Side-chain changes in a nanobody against a Streptomyces AsnC/Lrp protein

The target is the transcription regulator AsnC/Lrp ligand binding domain-containing protein from Streptomyces albiflavescens.

Target sequence, possibly one domain of the protein: MRQLEEAGVIRGYRELIDPATVGRSLRVFAGVRLMRHTRANVVAFERGVTQLPEVVACHHITGNFAYLLQVEVADLPAYEDFHANQLASLPGVATVTSYVTMKTLSADPT

Starting nanobody, numbered sequentially along the chain: QVQLVESGGGLVQAGGSLRLSCAASGSLSSNDILGWYRQAPGKQRELVAAIFGEHEVHYADSVKGRFTLSRDNAKNTVYLQMNSLKPEDTAVYYCNVFRGRSYWGQGTQVTVSS

Predicted complex (target, then binder):
């Protein structure tokens, strides 16, 4: 690592934290439908989701869902608790559809 | 845990006014999302008004200009002033606080007679 940095091959790096080290080895993608697609519901939902540290990304998308969330928790029992008590109760939410990750394939970005 | 108790519902003639109150069992925070929802018979619950932080309020289009949501942090209370009431405003009104999860009151009936 030091030799590569001295040669200018590595100009910086982002710390990569193993999800299992912080108790977040399970990744779930959640599709969210709102009660209605109105400004009041959109703002309520987006403000609510910022209070949930288990949600590591929130995307406003086209298609059947208004949002796609990336959720990271310890395991399935933790997800059940999070889904029932926090995710499904987010302001403005009508439904949540969960997609549990079975396998992650890394594409070489370069 | 947050317990919420609504009050101020009742029967009122069209064009009349009511003020709903929602008392919280603990301190309300500026990070809390406070709101009023309503559910008419046979309909889904809908967002009526929500306040974010201290001053940012959003209303359903059907109530803009007629309803005013406010909060009193000293009393841990949220208010919904409802003016120019219409029969279509008839519903059970629920107070909600979102603080990492939702806490709901038991609801208060509002009936607007024509």

Every structure and every effect on binding described here was predicted by computation, and none was measured.

The first variant put tyrosine in place of the nanobody's Phe52, in CDR2, and was predicted to be very harmful. The phenylalanine had rested against Val43, Ala44 and Arg47 on a target helix, whereas the variant could not be placed reliably on the target. Tyrosine adds only a hydroxyl, which suggests that this largely nonpolar patch had no room or no partner for one. The starting design remained the incumbent, the best design so far.

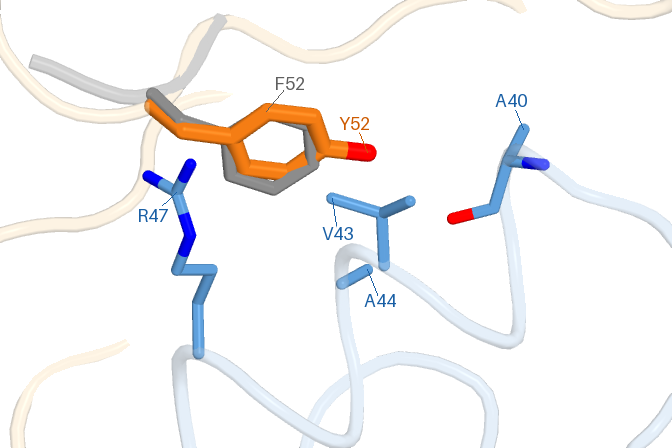
Tyrosine (orange) in place of Phe52 (gray), with the variant overlaid on the earlier pose and target residues Ala40, Val43, Ala44 and Arg47 in blue. Each close-up shows one of several predicted models, with close polar atoms joined by dashes; a bond that most other predictions lack is treated as absent in the text.

Tyrosine in place of Glu56, also in CDR2, was expected to hurt badly. The glutamate had formed a salt bridge with the target's Arg47, and with a neutral ring there, no dependable pose emerged. Removing the arginine's acidic partner without supplying another was a plausible cause.

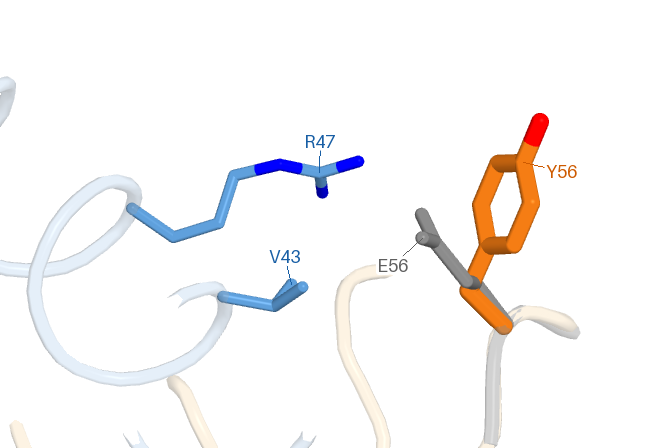
Tyrosine in place of Glu56, overlaid on the earlier pose, near target Val43 and Arg47.

With isoleucine in place of Arg99, in CDR3, the predicted harm was large. The arginine had only grazed the target's Gln51, yet the variant had no credible binding position. So faint a contact did not explain the result, though a β-branched residue may have altered the loop's shape.

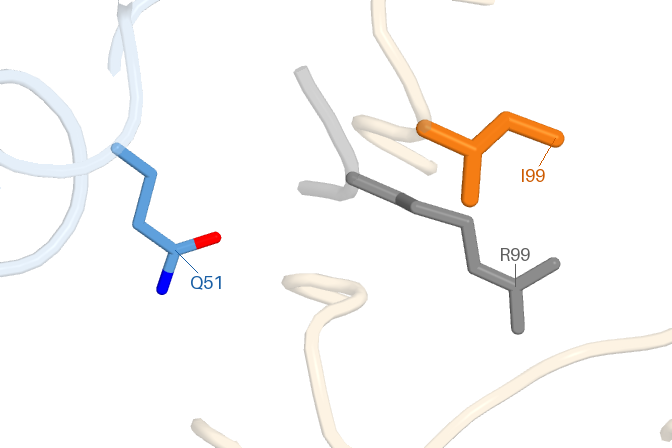
Isoleucine in place of Arg99, with target Gln51.

Glutamine in place of Gly100, in CDR3, was predicted to be harmless but no help. Both residues used their backbone to hydrogen-bond with the target's Gln51 and Gln86. Every amino acid has those main-chain atoms, and the added side chain apparently contributed little. The incumbent kept its glycine.

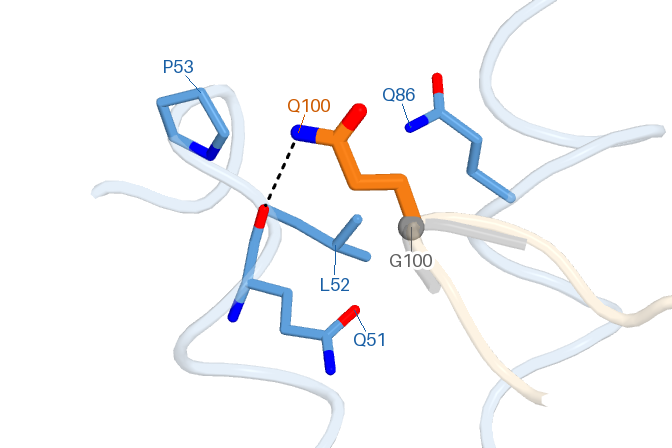
Glutamine in place of Gly100, with target Gln51, Leu52, Pro53 and Gln86.

Asparagine in place of Ser102, further along CDR3, was expected to hurt severely. The serine had nestled against the target's Ser89, hydrogen-bonding through its own backbone and to that residue's backbone. The variant's placement was uncertain. Asparagine can form hydrogen bonds too, but its larger amide probably could not reproduce such close geometry.

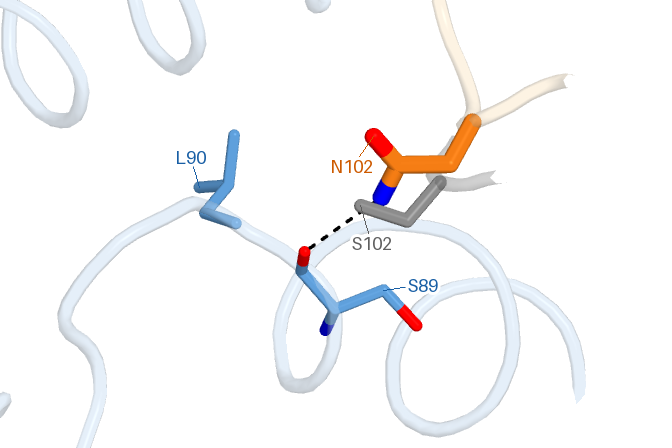
Asparagine in place of Ser102, with target Ser89 and Leu90.

The next variant carried leucine in place of Phe98, in CDR3, a change predicted to be very harmful. The ring had covered the target's Gly48, Gln51, Ser89, Leu90 and Pro91, and without it the complex could not be modelled with confidence. Leucine is also hydrophobic, so the broad, flat aromatic face was probably what this surface needed.

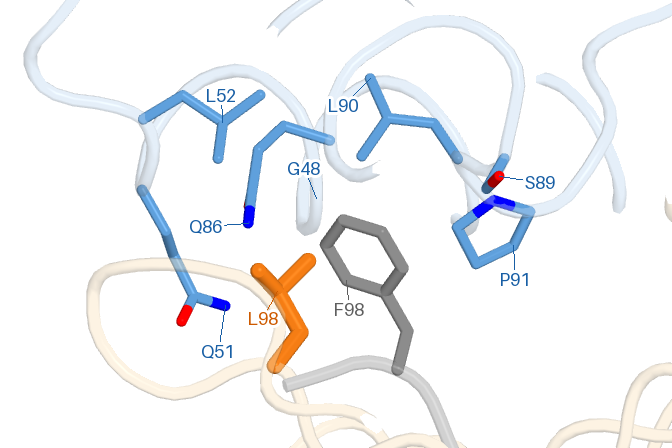
Leucine in place of Phe98, with target Gly48, Gln51, Ser89, Leu90 and Pro91.

Aspartate in place of Gly53, in CDR2, was predicted to be helpful. The glycine had made no lasting contact with the target. The aspartate formed a salt bridge with target Arg47, while the nanobody's Glu56 lost its own bridge to that residue. The arginine had therefore exchanged partners, and the gain suggested that position 53 offered a negative charge from a better angle or distance. This variant became the incumbent.

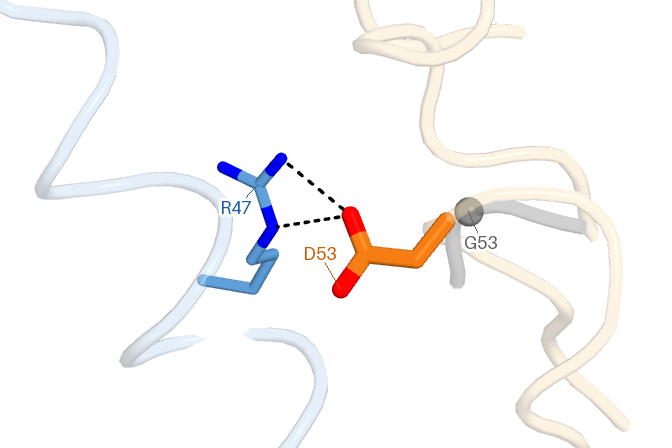
Aspartate in place of Gly53, with target Arg47.

Glutamate in place of His58, in CDR2, was expected to hurt. The histidine had lain against the target's Ala40 and Val43. Glutamate kept those contacts and also reached target Arg39, forming a salt bridge, so the contacts alone did not account for the setback. The cost of drawing a charge out of water beside nonpolar side chains may have outweighed the new pairing. The change was dropped.

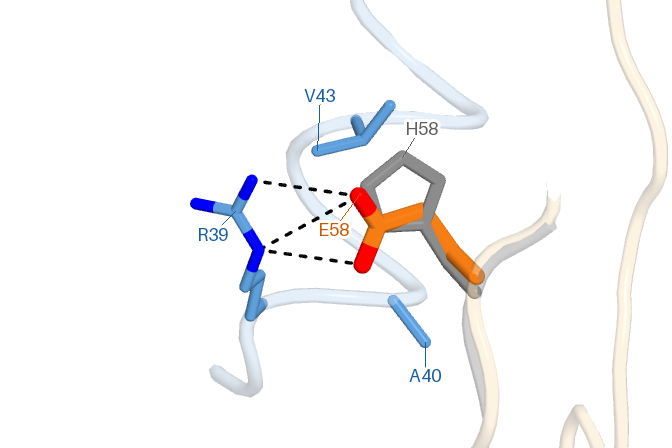
Glutamate in place of His58, with target Arg39, Ala40 and Val43.

For leucine in place of Ser102, the prediction was a harmful effect. The nanobody adopted a different pose, and the serine's hydrogen bonds with target Ser89 disappeared. The leucine instead leaned on target Gln86 and Ser89, with its backbone hydrogen-bonded to Gln86. A larger, nonpolar side chain seemed to fit only through a less favorable arrangement, and serine was retained.

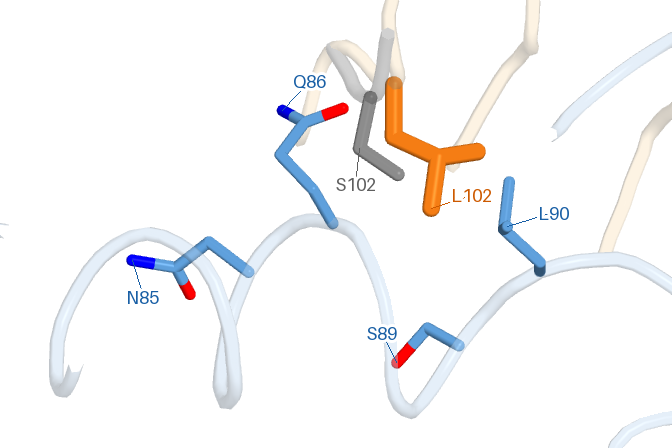
Leucine in place of Ser102, with the old binder overlaid on the new pose, near target Asn85, Gln86, Ser89 and Leu90.

Asparagine in place of Ser102, now tried alongside Asp53, was predicted to be very harmful. The serine's hydrogen bonding with target Ser89 again gave way to an unreliable model of the complex. The improvement in CDR2 did not rescue this change in CDR3.

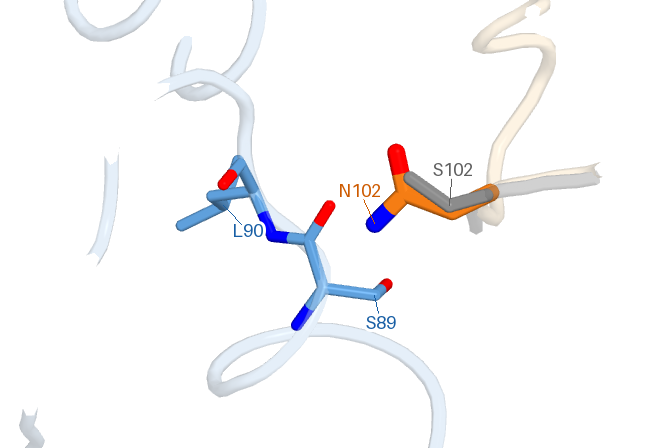
Asparagine in place of Ser102, overlaid on the earlier pose, near target Ser89 and Leu90.

Arginine in place of His58 was expected to hurt greatly. Where histidine had sat against the target's Ala40 and Val43, the arginine variant found no convincing fit. Its long, positive side chain may have been crowded there, or repelled by the nearby target Arg39. Neither charge had suited the position.

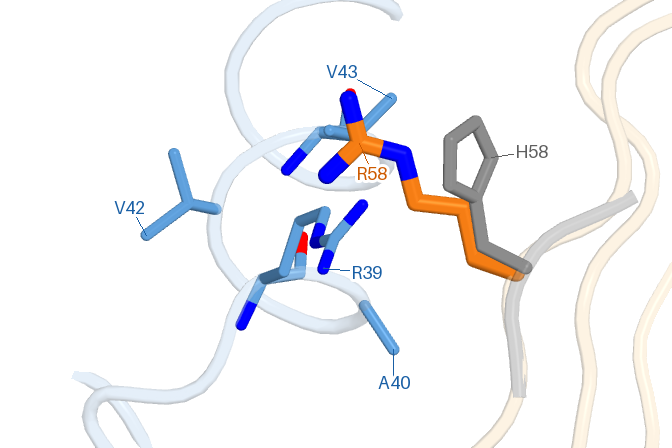
Arginine in place of His58, overlaid on the earlier pose, near target Arg39, Ala40, Val42 and Val43.

Leucine in place of Asn31, in CDR1, was predicted to be harmful by a wide margin. The backbone hydrogen bond to target Gln51 survived, and the nanobody's Glu56 regained its salt bridge with target Arg47. These contacts left the decline unexplained. Possibly a hydrophobic side chain was ill suited to the polar surroundings of that arginine. The incumbent kept asparagine.

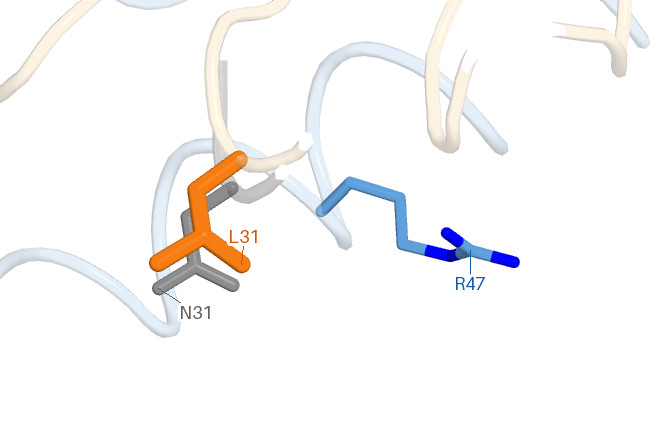
Leucine in place of Asn31, with target Arg47.

Threonine in place of Arg101, in CDR3, was expected to help. The arginine had stretched along the target's Asn85 and Gln86 and hydrogen-bonded to Asn85, whereas threonine made a hydrogen bond to the Asn85 backbone. The nanobody also lost backbone hydrogen bonds from Gly100 to target Gln86 and from Ser102 to target Ser89. The gain thus came with a sparser set of contacts, perhaps because a short side chain gives up less freedom on binding than a long, flexible one. The variant, carrying Asp53 and Thr101, became the incumbent.

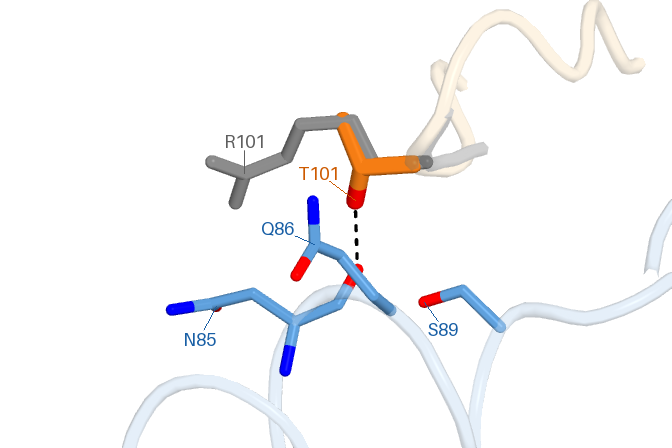
Threonine in place of Arg101, with target Asn85, Gln86 and Ser89.

Aspartate in place of Ser102 was predicted to be very harmful. The serine had still touched target Ser89 and hydrogen-bonded to its backbone, but the variant had no trustworthy pose. A carboxylate cannot donate a hydrogen bond to a backbone carbonyl as a hydroxyl can. Since asparagine and leucine had also fared poorly, size probably mattered as well.

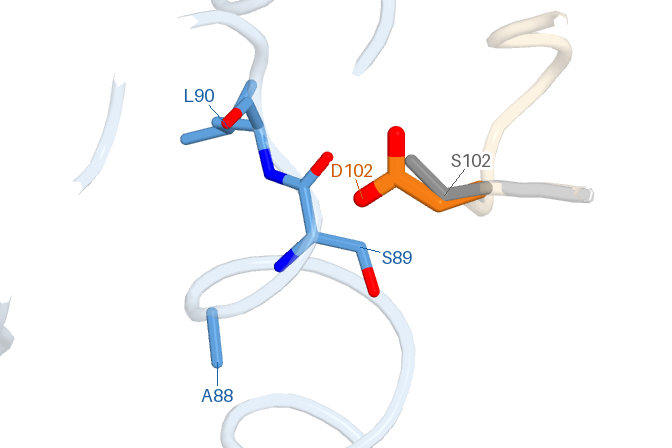
Aspartate in place of Ser102, overlaid on the earlier pose, near target Ala88, Ser89 and Leu90.

Valine in place of His58 was predicted to be harmless, leaving the design about level with the incumbent. It met the target's Ala40 and Val43 just as histidine had. The imidazole ring therefore seemed dispensable, provided a compact, uncharged side chain covered the patch. With nothing gained, histidine stayed.

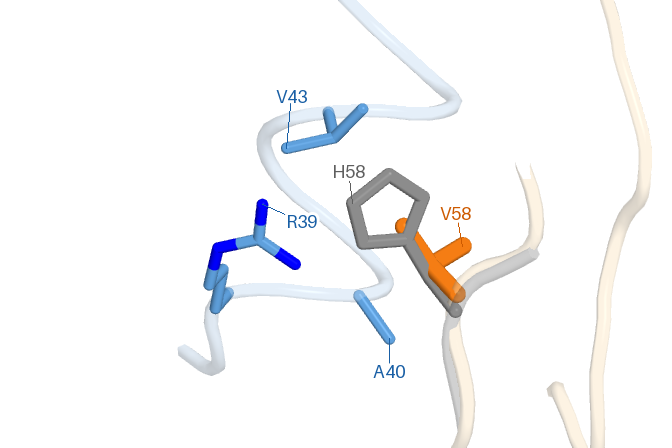
Valine in place of His58, with target Arg39, Ala40 and Val43.

Glycine in place of Asp53, a return to the starting residue, was expected to hurt. The aspartate had lain against target Arg47 and paired with its charge, while glycine made no persistent contact. The nanobody's Glu56 resumed its bridge to the arginine without making up the loss. This supported position 53 as the better source of that charge, with or without Thr101, and the aspartate was kept.

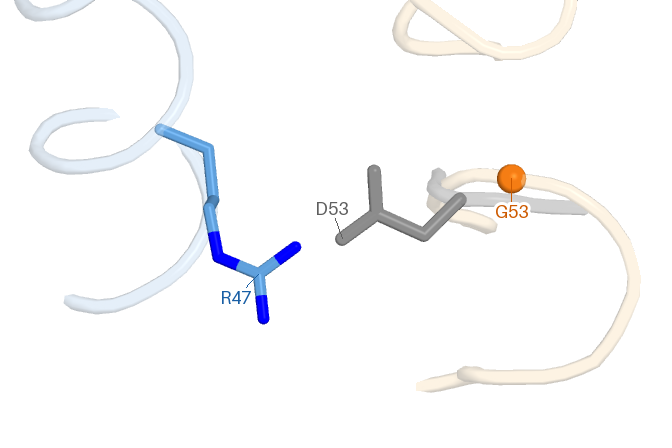
Glycine in place of Asp53, with target Arg47.

Arginine in place of His58, this time in the design containing Thr101, was predicted to do great harm. The histidine's contacts with target Ala40 and Val43 were again exchanged for a complex with no well-defined arrangement. The repeat pointed to a local mismatch of length or charge that the change in CDR3 did not relieve.

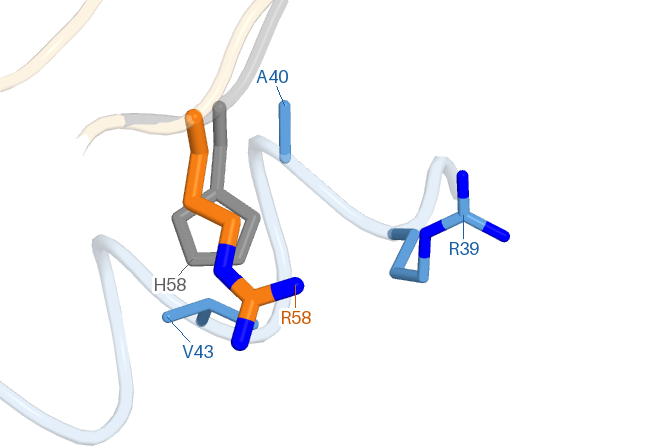
Arginine in place of His58, with target Arg39, Ala40 and Val43.

Isoleucine in place of Phe52 was predicted to be helpful. In the incumbent, the ring had touched the target's Val43 and Arg47 but no longer Ala44. Isoleucine kept those contacts and restored the one with Ala44. A smaller, branched hydrocarbon probably fitted the helix surface more closely, which agreed with the poor result for the larger, more polar tyrosine. The change was adopted.

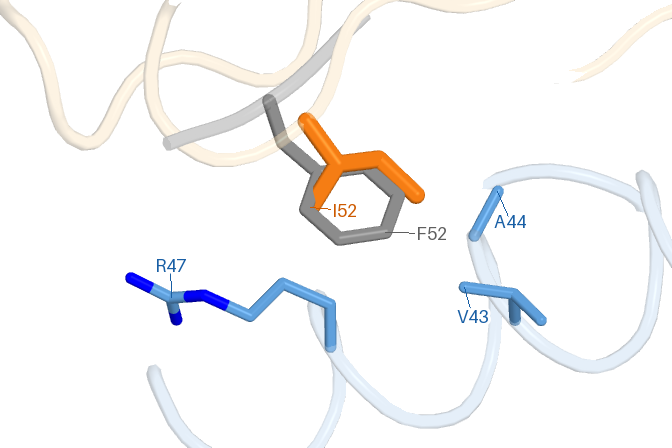
Isoleucine in place of Phe52, with target Val43, Ala44 and Arg47.

That variant was the best overall, carrying isoleucine in place of Phe52, aspartate in place of Gly53 and threonine in place of Arg101. Its interface was modelled with confidence, and it was predicted to be a large improvement on the starting design.

Final nanobody sequence: QVQLVESGGGLVQAGGSLRLSCAASGSLSSNDILGWYRQAPGKQRELVAAIIDEHEVHYADSVKGRFTLSRDNAKNTVYLQMNSLKPEDTAVYYCNVFRGTSYWGQGTQVTVSS

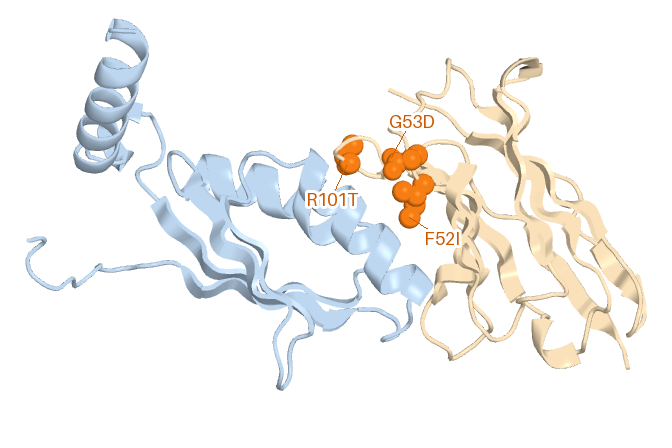
The whole final complex, with the target in pale blue, the nanobody in pale orange and the side chains that differ from the start as orange spheres.

Along the target helix bearing Val43 and Arg47, the predictions favored compact side chains and a well-placed acid. On the nanobody, that meant isoleucine at 52, aspartate at 53 to pair with target Arg47, and histidine or valine at 58 over target Ala40 and Val43. Asparagine was preferred to leucine at 31, and in the final model it too hydrogen-bonded to target Arg47. In CDR3, the predictions favored the aromatic Phe98 across target Gly48, Gln51 and Ser89 to Pro91, with the small hydroxyl-bearing Thr101 and Ser102 reaching the backbone of target Asn85 and Ser89. Position 100 worked through its backbone and accepted glycine or glutamine.

Other nanobody contacts persisted but were never varied: Ile33 with target Arg47 and Pro91, Tyr37 with target Met35, Glu46 with target Arg36, and Leu47 with target Ala40 and Asn41. The predictions argued against tyrosine at nanobody position 52, either charge at 58, leucine at 98, isoleucine at 99 and larger side chains at 102, and against leaving target Arg47 without an acidic partner.